# Designing a minibinder against a TPM domain-containing protein

The target is a TPM domain-containing protein from an Omnitrophica bacterium.

Target sequence: MKDLKHFFTTEDRTFILEAIREAERKTSAEIRVHLENKAGEDIARSASETFLKTGMRKTILRNGVLFFLAVEDRQFVVMGDDGIDSRVPDGFWDEVRDVVADHFRTGLIAMGLAEGIRLAGDQLAKHFPRRMGDVNELPDAISYGDE

Starting binder sequence: GPRERAAEAMKYLFKLQLAHRAALFEEFGGRSPEDRELLLEAIAEFMREARALRRELGQGADEIDEEAFRATVERIEEVFRRIRAELAEAIRRQ

Backbone model:
């Protein structure tokens, strides 16, 4: 059984966490990464179930953003909760997804996630700027399917 | 080994890319909403071009030639200078 918690090195986690922190300073959206071994038959459904399982839908503004990674399948999806997806331009997530997916082919997964998260944060800030006094409501920045 | 050096080179280029991104925010941040849109467009363009240069260098990725690495650094710097200049001009013309 693969230990997802150690899929990333400490340096990899630093790249990802720093990207999340920077993005969350600019946007009220709460950005999380979730690792799974396999996506199942429908990665979008698996990501939606992860939203429920990890409590990401509990934010007041319904503003969670999930970067879902199926490491064995080399598959990735990014999705926002209801408070996000109705307000981003069509095709916004396509570039973010492409950035991350390109890095999967070269094994530079953490850099790809970090770059995709920063891109998302810059674009999300246009629609959902961070307000004075905002606090993060979601507990863990990175979660794992085998926990 | 050669693979570890290649990974370190790519990490260096990524950090360089992030440093230039931060410099654009520092120099041009805190302006009007219209100027902020130009800034974000310039940043996205810089990030795309720098990423493409890193990808070109990383093709065949078990080893990275030192001369190619240094050339890539210079190309990223050139892209940065061009985009910064274009952004400054675009803001001035607003």
């Amino acid at each position: 059984m693969k230990d997802l918690k150690h899929f990333f090195t400490t340096e990899d986690r630093t790249f990802i966490l720093e990207a999340i922190r920077e993005a969350e300073r600019k946007t009220s959206a709460e950005i999380r990464v979730h690792l799974e071994n396999k996506a199942g038959e429908d990665i979008a459904r698996s990501a939606s179930e992860t939203f429920l399982k990890t409590g990401m839908r509990k934010t007041i503004l319904r503003n969670g953003v999930l970067f879902f990674l199926a490491v064995e399948d080399r598959q990735f999806v990014v999705m926002g909760d209801d408070g996000i997806d109705s307000r981003v331009p069509d095709g916004f997530w396509d570039e973010v997804r492409d950035v991350v997916a390109d890095h999967f082919r070269t094994g530079l997964i953490a850099m790809g996630l970090a770059e995709g998260i920063r891109l998302a944060g810059d674009q999300l800030a246009k629609h959902f700027p961070r307000r004075m006094g905002d606090v993060n409501e979601l507990p863990d920045a990175i979660s794992y399917g085998d926990e | 080994g050669p693979r570890e050096r290649a990974a370190e080179a790519m990490k260096y280029l990524f950090k360089l890319q992030l440093a230039h991104r931060a410099a654009l925010f520092e120099e041009f941040g805190g302006r009007s909403p219209e100027d902020r849109e130009l800034l974000l467009e310039a940043i996205a363009e810089f990030m795309r071009e720098a990423r493409a240069l890193r990808r070109e260098l990383g093709q065949g990725a078990d080893e990275i030639d030192e001369e190619a690495f240094r050339a890539t650094v210079e190309r990223i710097e050139e892209v940065f200078r061009r985009i910064r200049a274009e952004l400054a001009e675009a803001i001035r013309r607003q």

Every structure and every statement about binding here comes from computation rather than from experimental measurement.

## Arg51 to Lys

Arg51, in the binder's second helix, lies against the target's Val99, His103 and Glu115 and forms a salt bridge with that glutamate. Following its replacement with Lys, the complex is predicted to show greatly impaired binding.

The variant cannot be placed reliably on the target, so its contacts are unknown. Lysine keeps the positive charge but lacks arginine's reach and its flat guanidinium group, which can donate several hydrogen bonds at once. Charge alone seems insufficient here, and the starting design is kept.

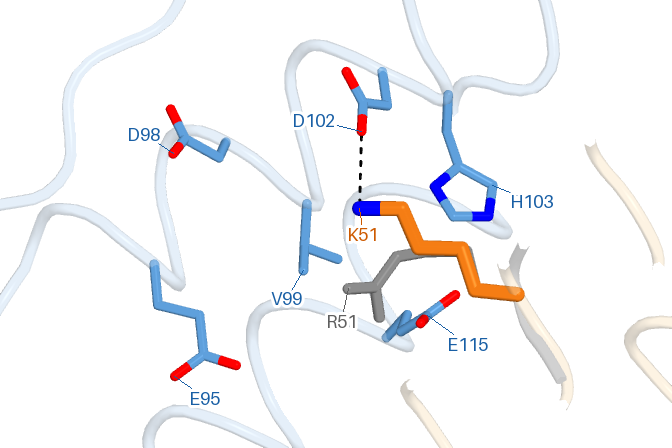
Arg51 to Lys near the target's Val99, His103 and Glu115, with the old side chain in gray, the new one in orange and target residues in blue. Dashes in these pictures mark polar contacts in a single prediction; the text counts only contacts that most of the models share.

## Arg21 to Asp and Leu40 to Met

Arg21, in the binder's first helix, forms salt bridges with the target's Glu22 and Asp122 and rests against Arg118, despite the like charges of Arg118 and nearby Lys26. Leu40, in the second helix, touches the target's Asp122 and Lys126. As far as predicted binding goes, the pair of replacements is detrimental.

Again no dependable arrangement of the complex emerges. An aspartate facing two acidic residues is a plausible cause, but its effect cannot be separated from that of Met40. Neither replacement is kept.

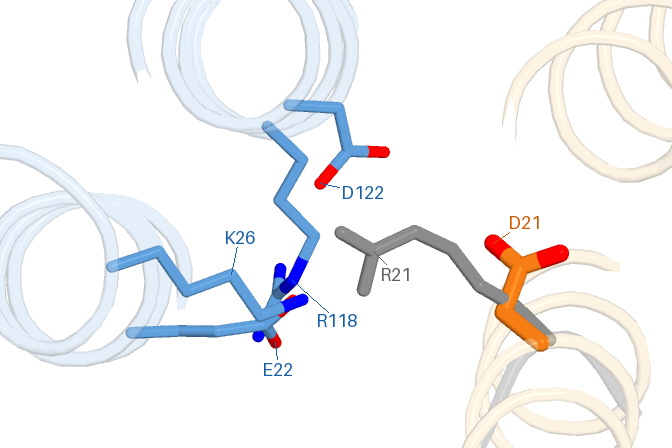
Arg21 to Asp, with the variant laid onto the earlier design's pose, beside the target's Glu22, Lys26, Arg118 and Asp122.

## Glu77 to Arg

Glu77 sits in the binder's third helix and has no lasting contact with the target. The Arg77 variant is predicted to be a stronger binder than the starting design.

Arg77 does not engage the target either. Elsewhere, the binder's Arg51 gains a salt bridge with the target's Glu95, and its Gln59 gains hydrogen bonds to Asp102 and His103, while its Met10 leaves Leu108. A more positive binder may suit this acidic part of the target, though no direct contact explains the gain. This variant becomes the best design so far.

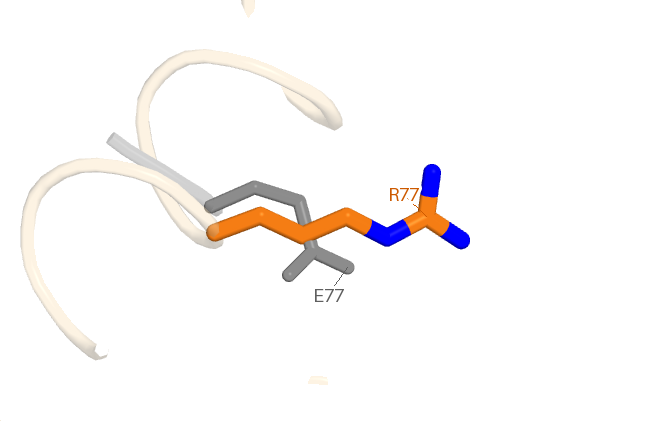
Glu77 to Arg, with no target residue close enough to be drawn.

## Arg36 to Gln

Arg36, in the binder's second helix, only grazes the target's Lys26, Ala125 and Pro129. Replacing it with Gln greatly improves predicted affinity.

Gln36 makes no persistent contact. The binder's Met10 returns to the target's Leu108, and its Gln59 loses the hydrogen bond to Asp102. Removing a positive charge near the target's Lys26 may relieve repulsion, which would suggest that the placement of charge matters more than its total. Gln36 is carried forward with Arg77.

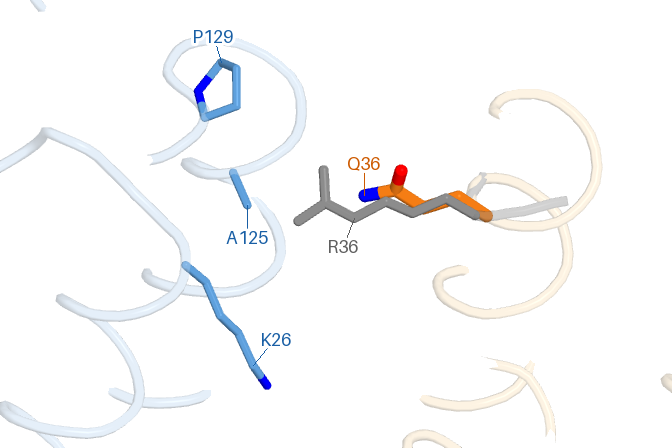
Arg36 to Gln beside the target's Lys26, Ala125 and Pro129.

## Ala44 to Asp

Ala44, in the binder's second helix, has no regular partner on the target. Taken on its own, its replacement with Asp appears to disfavor binding strongly in the model.

Asp44 does form a hydrogen bond to the target's Gln123 and a salt bridge with Lys126, and the binder's Gln59 regains Asp102. However, the binder's Met10 loses Leu108, and its Arg21 no longer rests against Arg118. A carboxylate is costly to strip of water, and aspartate is a poorer helix former than alanine, so the new bonds may not repay those costs. Ala44 stays.

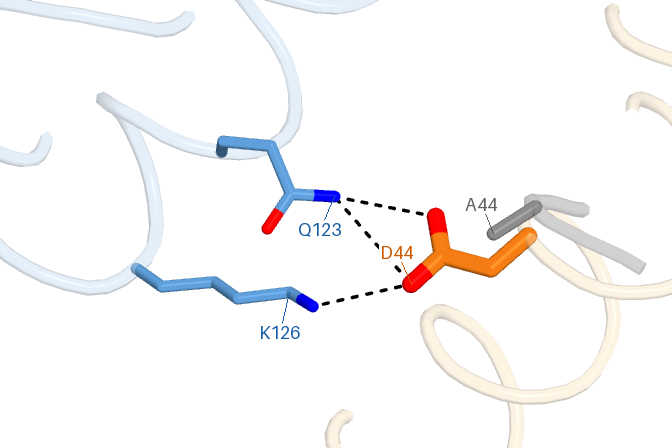
Ala44 to Asp beside the target's Gln123 and Lys126.

## Arg21 to Glu

The binder's Arg21 still bridges the target's Glu22 and Asp122 while lying against Arg118. Following its replacement with Glu, the modelled complex shows severely impaired binding.

Glu21 loses those salt bridges and merely brushes Arg118. The binder's Met47 gains contact with Arg118 and Leu119, but its Met10 and Leu40 lose Leu108 and Lys126, respectively. Together with the Asp21 variant, this suggests that the target's acidic pair governs the site, despite the basic residues nearby. Arg21 is retained.

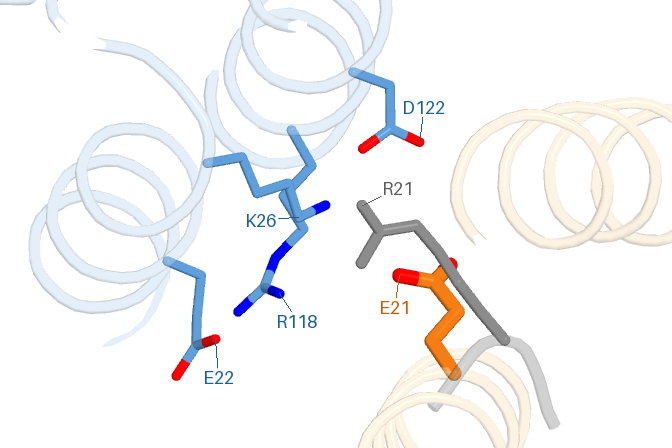
Arg21 to Glu among the target's Glu22, Lys26, Arg118 and Asp122.

## Arg48 to Lys and Arg54 to Leu

Both arginines belong to the binder's second helix. Arg48 forms a salt bridge with the target's Glu95, while Arg54 forms one with Glu115 and hydrogen-bonds to His103. For predicted binding, the double replacement is highly detrimental.

Neither new side chain holds on to the target. The binder's Arg51 also loses its bridge to Glu95, and its Gln59 leaves His103. Lysine is shorter than arginine and leucine cannot make polar bonds, so either could weaken this network. Both arginines stay.

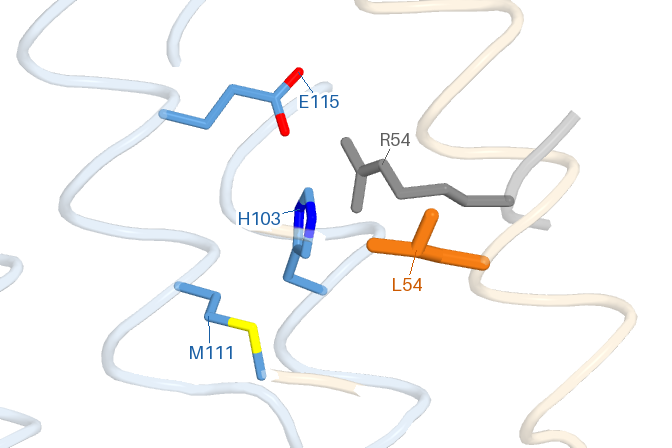
Arg54 to Leu near the target's His103, Met111 and Glu115.

## Gln59 to Ser and Gly60 to Leu

In a binder loop, Gln59 hydrogen-bonds to the target's His103 and Thr106 and also lies against Leu108. Gly60 lightly touches Thr106 and Leu108. The variant is predicted to be about as effective a binder as the best design so far.

Neither Ser59 nor Leu60 keeps a stable contact. The loop's interactions therefore seem dispensable, perhaps because exposed hydrogen bonds offer little advantage over bonds to water. The replacements are not adopted.

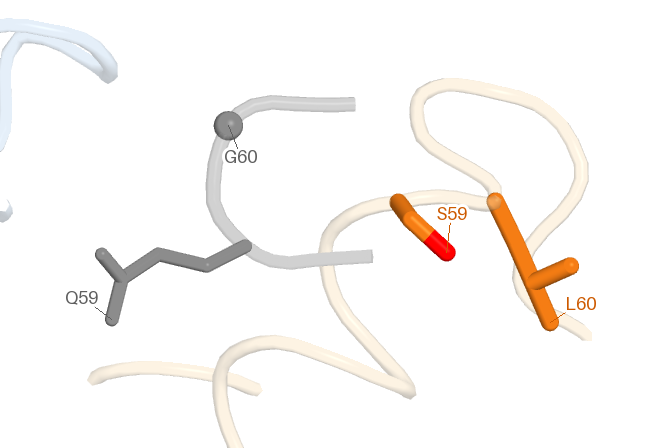
Gln59 to Ser and Gly60 to Leu, with the old binder laid onto the new pose and no target residue close enough to be drawn.

## Glu37 to Asp

Glu37, in the binder's second helix, formed a salt bridge with the target's Lys126 in the starting design but has no consistent contact in the best design so far. Shortening it to Asp leaves predicted affinity essentially as it is.

Asp37 likewise stays free of the target, while the binder's Gln59 gains a hydrogen bond to Asp102 and its Met10 loses Leu108. With the charge conserved and no bridge to break, length probably matters little. Glu37 remains.

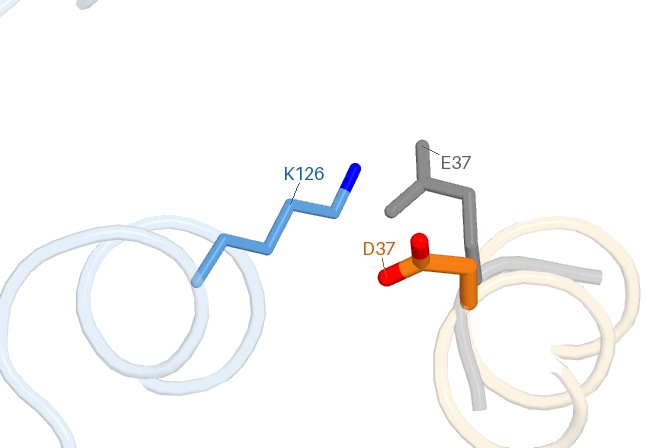
Glu37 to Asp near the target's Lys126.

## Met10 to Gln and Met47 to Arg

Met10, in the binder's first helix, touches the target's Leu108, and Met47, in the second, lies against Glu115. Taken together, the replacements appear to favor binding in the model.

Gln10 keeps the Leu108 contact. Arg47 lies along Glu115 and Leu119 and forms a salt bridge with Glu95. The binder's Arg51 leaves Glu95 and Val99 for a bridge with Asp102, its Lys11 gains Met111, and its Phe14 loses Glu115. Arginine plausibly preserves methionine's packing while adding a useful charge, although this variant alone cannot apportion the credit. Both replacements enter the best design so far.

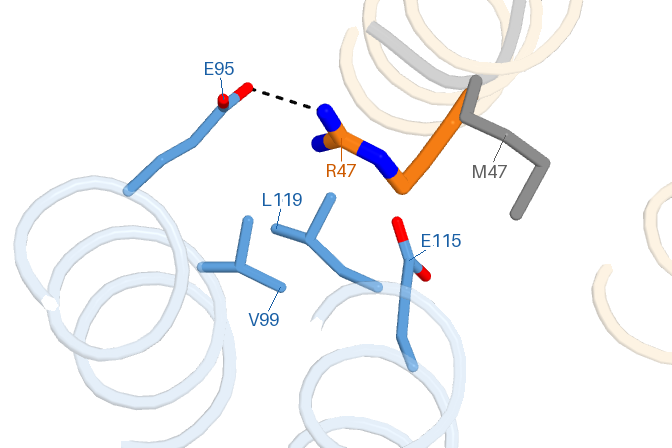
Met47 to Arg among the target's Glu95, Val99, Glu115 and Leu119.

## Ala44 to Asp alongside Gln10 and Arg47

The binder's Ala44 still makes no sustained contact with the target. Following its replacement with Asp in this background, the complex is predicted to show much poorer binding.

Asp44 now sits close to the like charge of the target's Asp122, and the binder's Gln10 loses Leu108. Repulsion may contribute, but aspartate also fared badly when it found a salt bridge, which points to a more general cost at this position. Ala44 is kept.

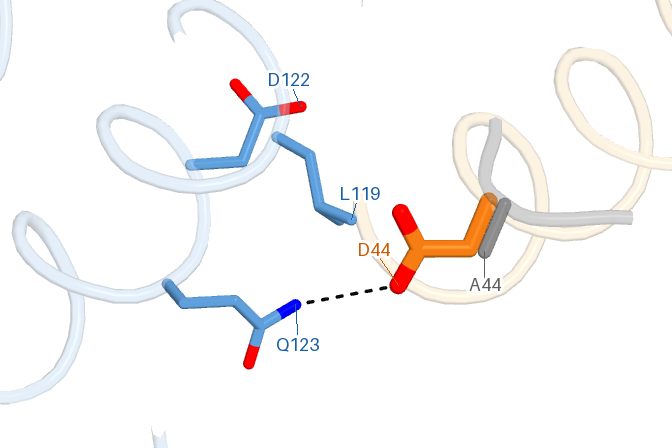
Ala44 to Asp beside the target's Leu119, Asp122 and Gln123.

## Ala7 to Gln and Gln17 to Thr

In the binder's first helix, Ala7 has no fixed contact, whereas Gln17 hydrogen-bonds to the target's Glu115. As far as computed binding goes, the two replacements are strongly detrimental.

Gln7 reaches the target's Leu108, but Thr17 loses hold of Glu115. The binder's Arg51 shifts from His103 to Val99, its Phe14 regains Glu115, and its Gln59 bonds to His103. Threonine is probably too short to replace glutamine's hydrogen bond, and its branching suits helices poorly, though Gln7 may share responsibility. Neither is carried forward.

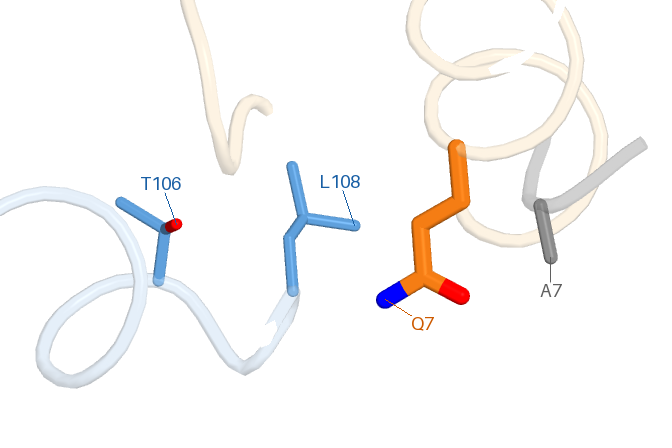
Ala7 to Gln beside the target's Thr106 and Leu108.

## Arg47 to Met

The binder's Arg47 pairs with the target's Glu95 and lies along Glu115 and Leu119. Restoring Met, with Gln10 still present, gives a variant predicted to be a far weaker binder.

Met47 touches only Glu115. The binder's Arg51 swings back from Asp102 to Glu95 and Val99, its Phe14 regains Glu115, and its Leu40 loses Asp122. This reversal isolates position 47 and suggests that arginine drove the earlier gain, perhaps by satisfying Glu95 and freeing Arg51 for Asp102. Arg47 stays.

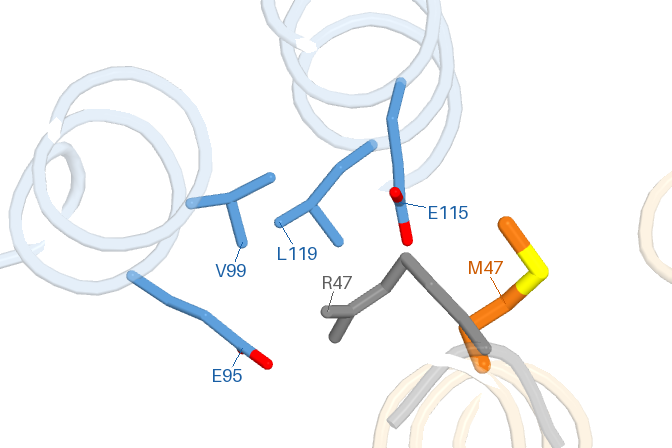
Arg47 to Met among the target's Glu95, Val99, Glu115 and Leu119.

## Ile43 to Met and Arg51 to Gln

In the binder's second helix, Ile43 just brushes the target's Asp122. Arg51 now engages Asp102 through a salt bridge and a backbone hydrogen bond, lies against His103 and hydrogen-bonds to Thr106. Replacing both residues sharply weakens predicted affinity.

Met43 is as marginal as Ile43, while Gln51 keeps only the His103 contact, and the binder's Phe14 loses Ala114. Losing Arg51 is the likelier cause, given the Lys51 result, although Met43 is not tested alone. Both replacements are dropped.

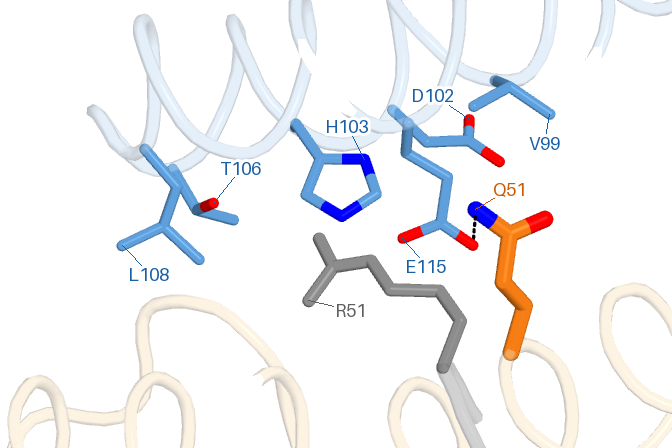
Arg51 to Gln near the target's Asp102, His103 and Thr106.

## Ala44 to Asp and Arg93 to Ala

Neither the binder's Ala44 nor Arg93, at the end of its third helix, maintains contact with the target. In combination, the replacements appear to disfavor predicted binding.

Asp44 only skims the target's Leu119 and Gln123, and Ala93 remains clear of the interface. The binder's Gln59 gains contacts with His103, Thr106 and Leu108. The contacts do not explain the decline, but it agrees with the other Asp44 variants. The best design so far is unchanged.

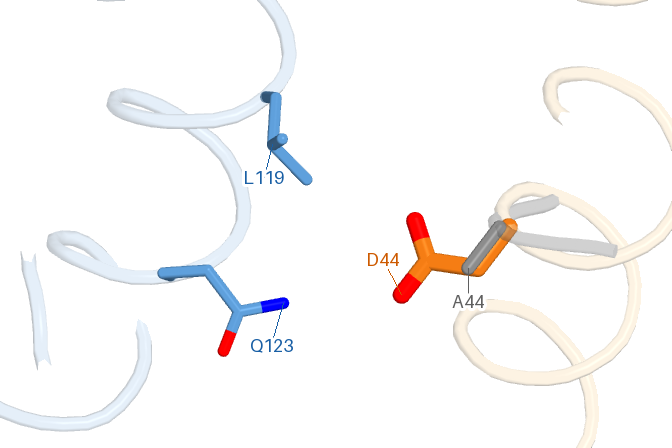
Ala44 to Asp beside the target's Leu119 and Gln123.

## Arg93 to Ala

Here the binder's Arg93, which has no target partner, is the only residue replaced. Following the change to Ala, the modelled complex shows essentially unchanged binding.

Ala93 makes no contact either. Its neutrality suggests that Asp44 caused the preceding loss. The replacement is not adopted.

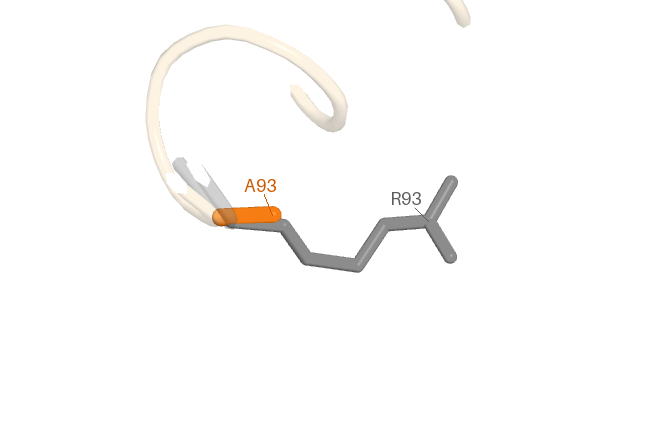
Arg93 to Ala, with no target residue close enough to be drawn.

## The resulting design

The best design overall carries Met10 to Gln, Arg36 to Gln, Met47 to Arg and Glu77 to Arg. It is predicted to bind far better than the starting design, and its interface is modelled with confidence.

Final binder sequence: GPRERAAEAQKYLFKLQLAHRAALFEEFGGRSPEDQELLLEAIAEFRREARALRRELGQGADEIDEEAFRATVERIREVFRRIRAELAEAIRRQ

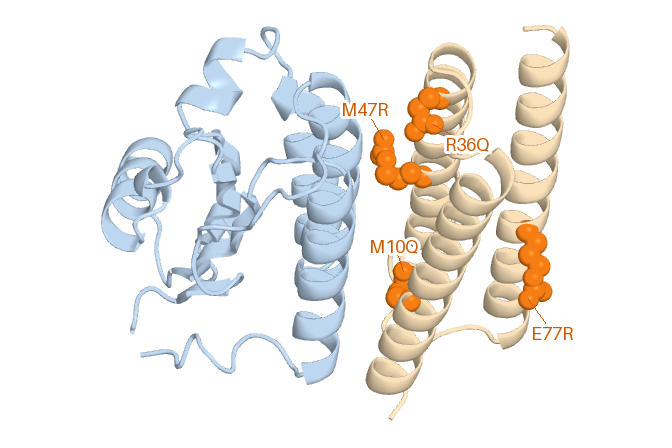
The whole final complex, with the target in pale blue, the binder in pale orange and the side chains that differ from the start as orange spheres.

## What the target wants from a binder

The predictions favor arginines along the binder's second helix, facing the target's acidic residues. Arg47 and Arg48 meet Glu95, Arg51 and Arg55 meet Asp102, and Arg54 meets Glu115. The evidence is clearest for Arg47 and Arg51, while Arg48 and Arg54 are tested only together and Arg55 not at all.

On the binder's first helix, they favor Arg21 between the target's Glu22 and Asp122, and probably a long hydrogen-bonding side chain such as Gln17 for Glu115. The binder's Phe14 supplies nonpolar contact with the target's Phe15, Met111 and Ala114, flanked by its Lys11 and Lys15 at the target's Glu11, though these positions are never varied.

At the margins, the predictions prefer neutral Gln to Arg at binder position 36, Arg to Glu at 77, and small Ala to Asp at 44. They are largely indifferent to the replacements tried at 37, 59, 60 and 93. They argue against an acid at 21 or 44, Met at 47, and Lys or probably Gln at 51.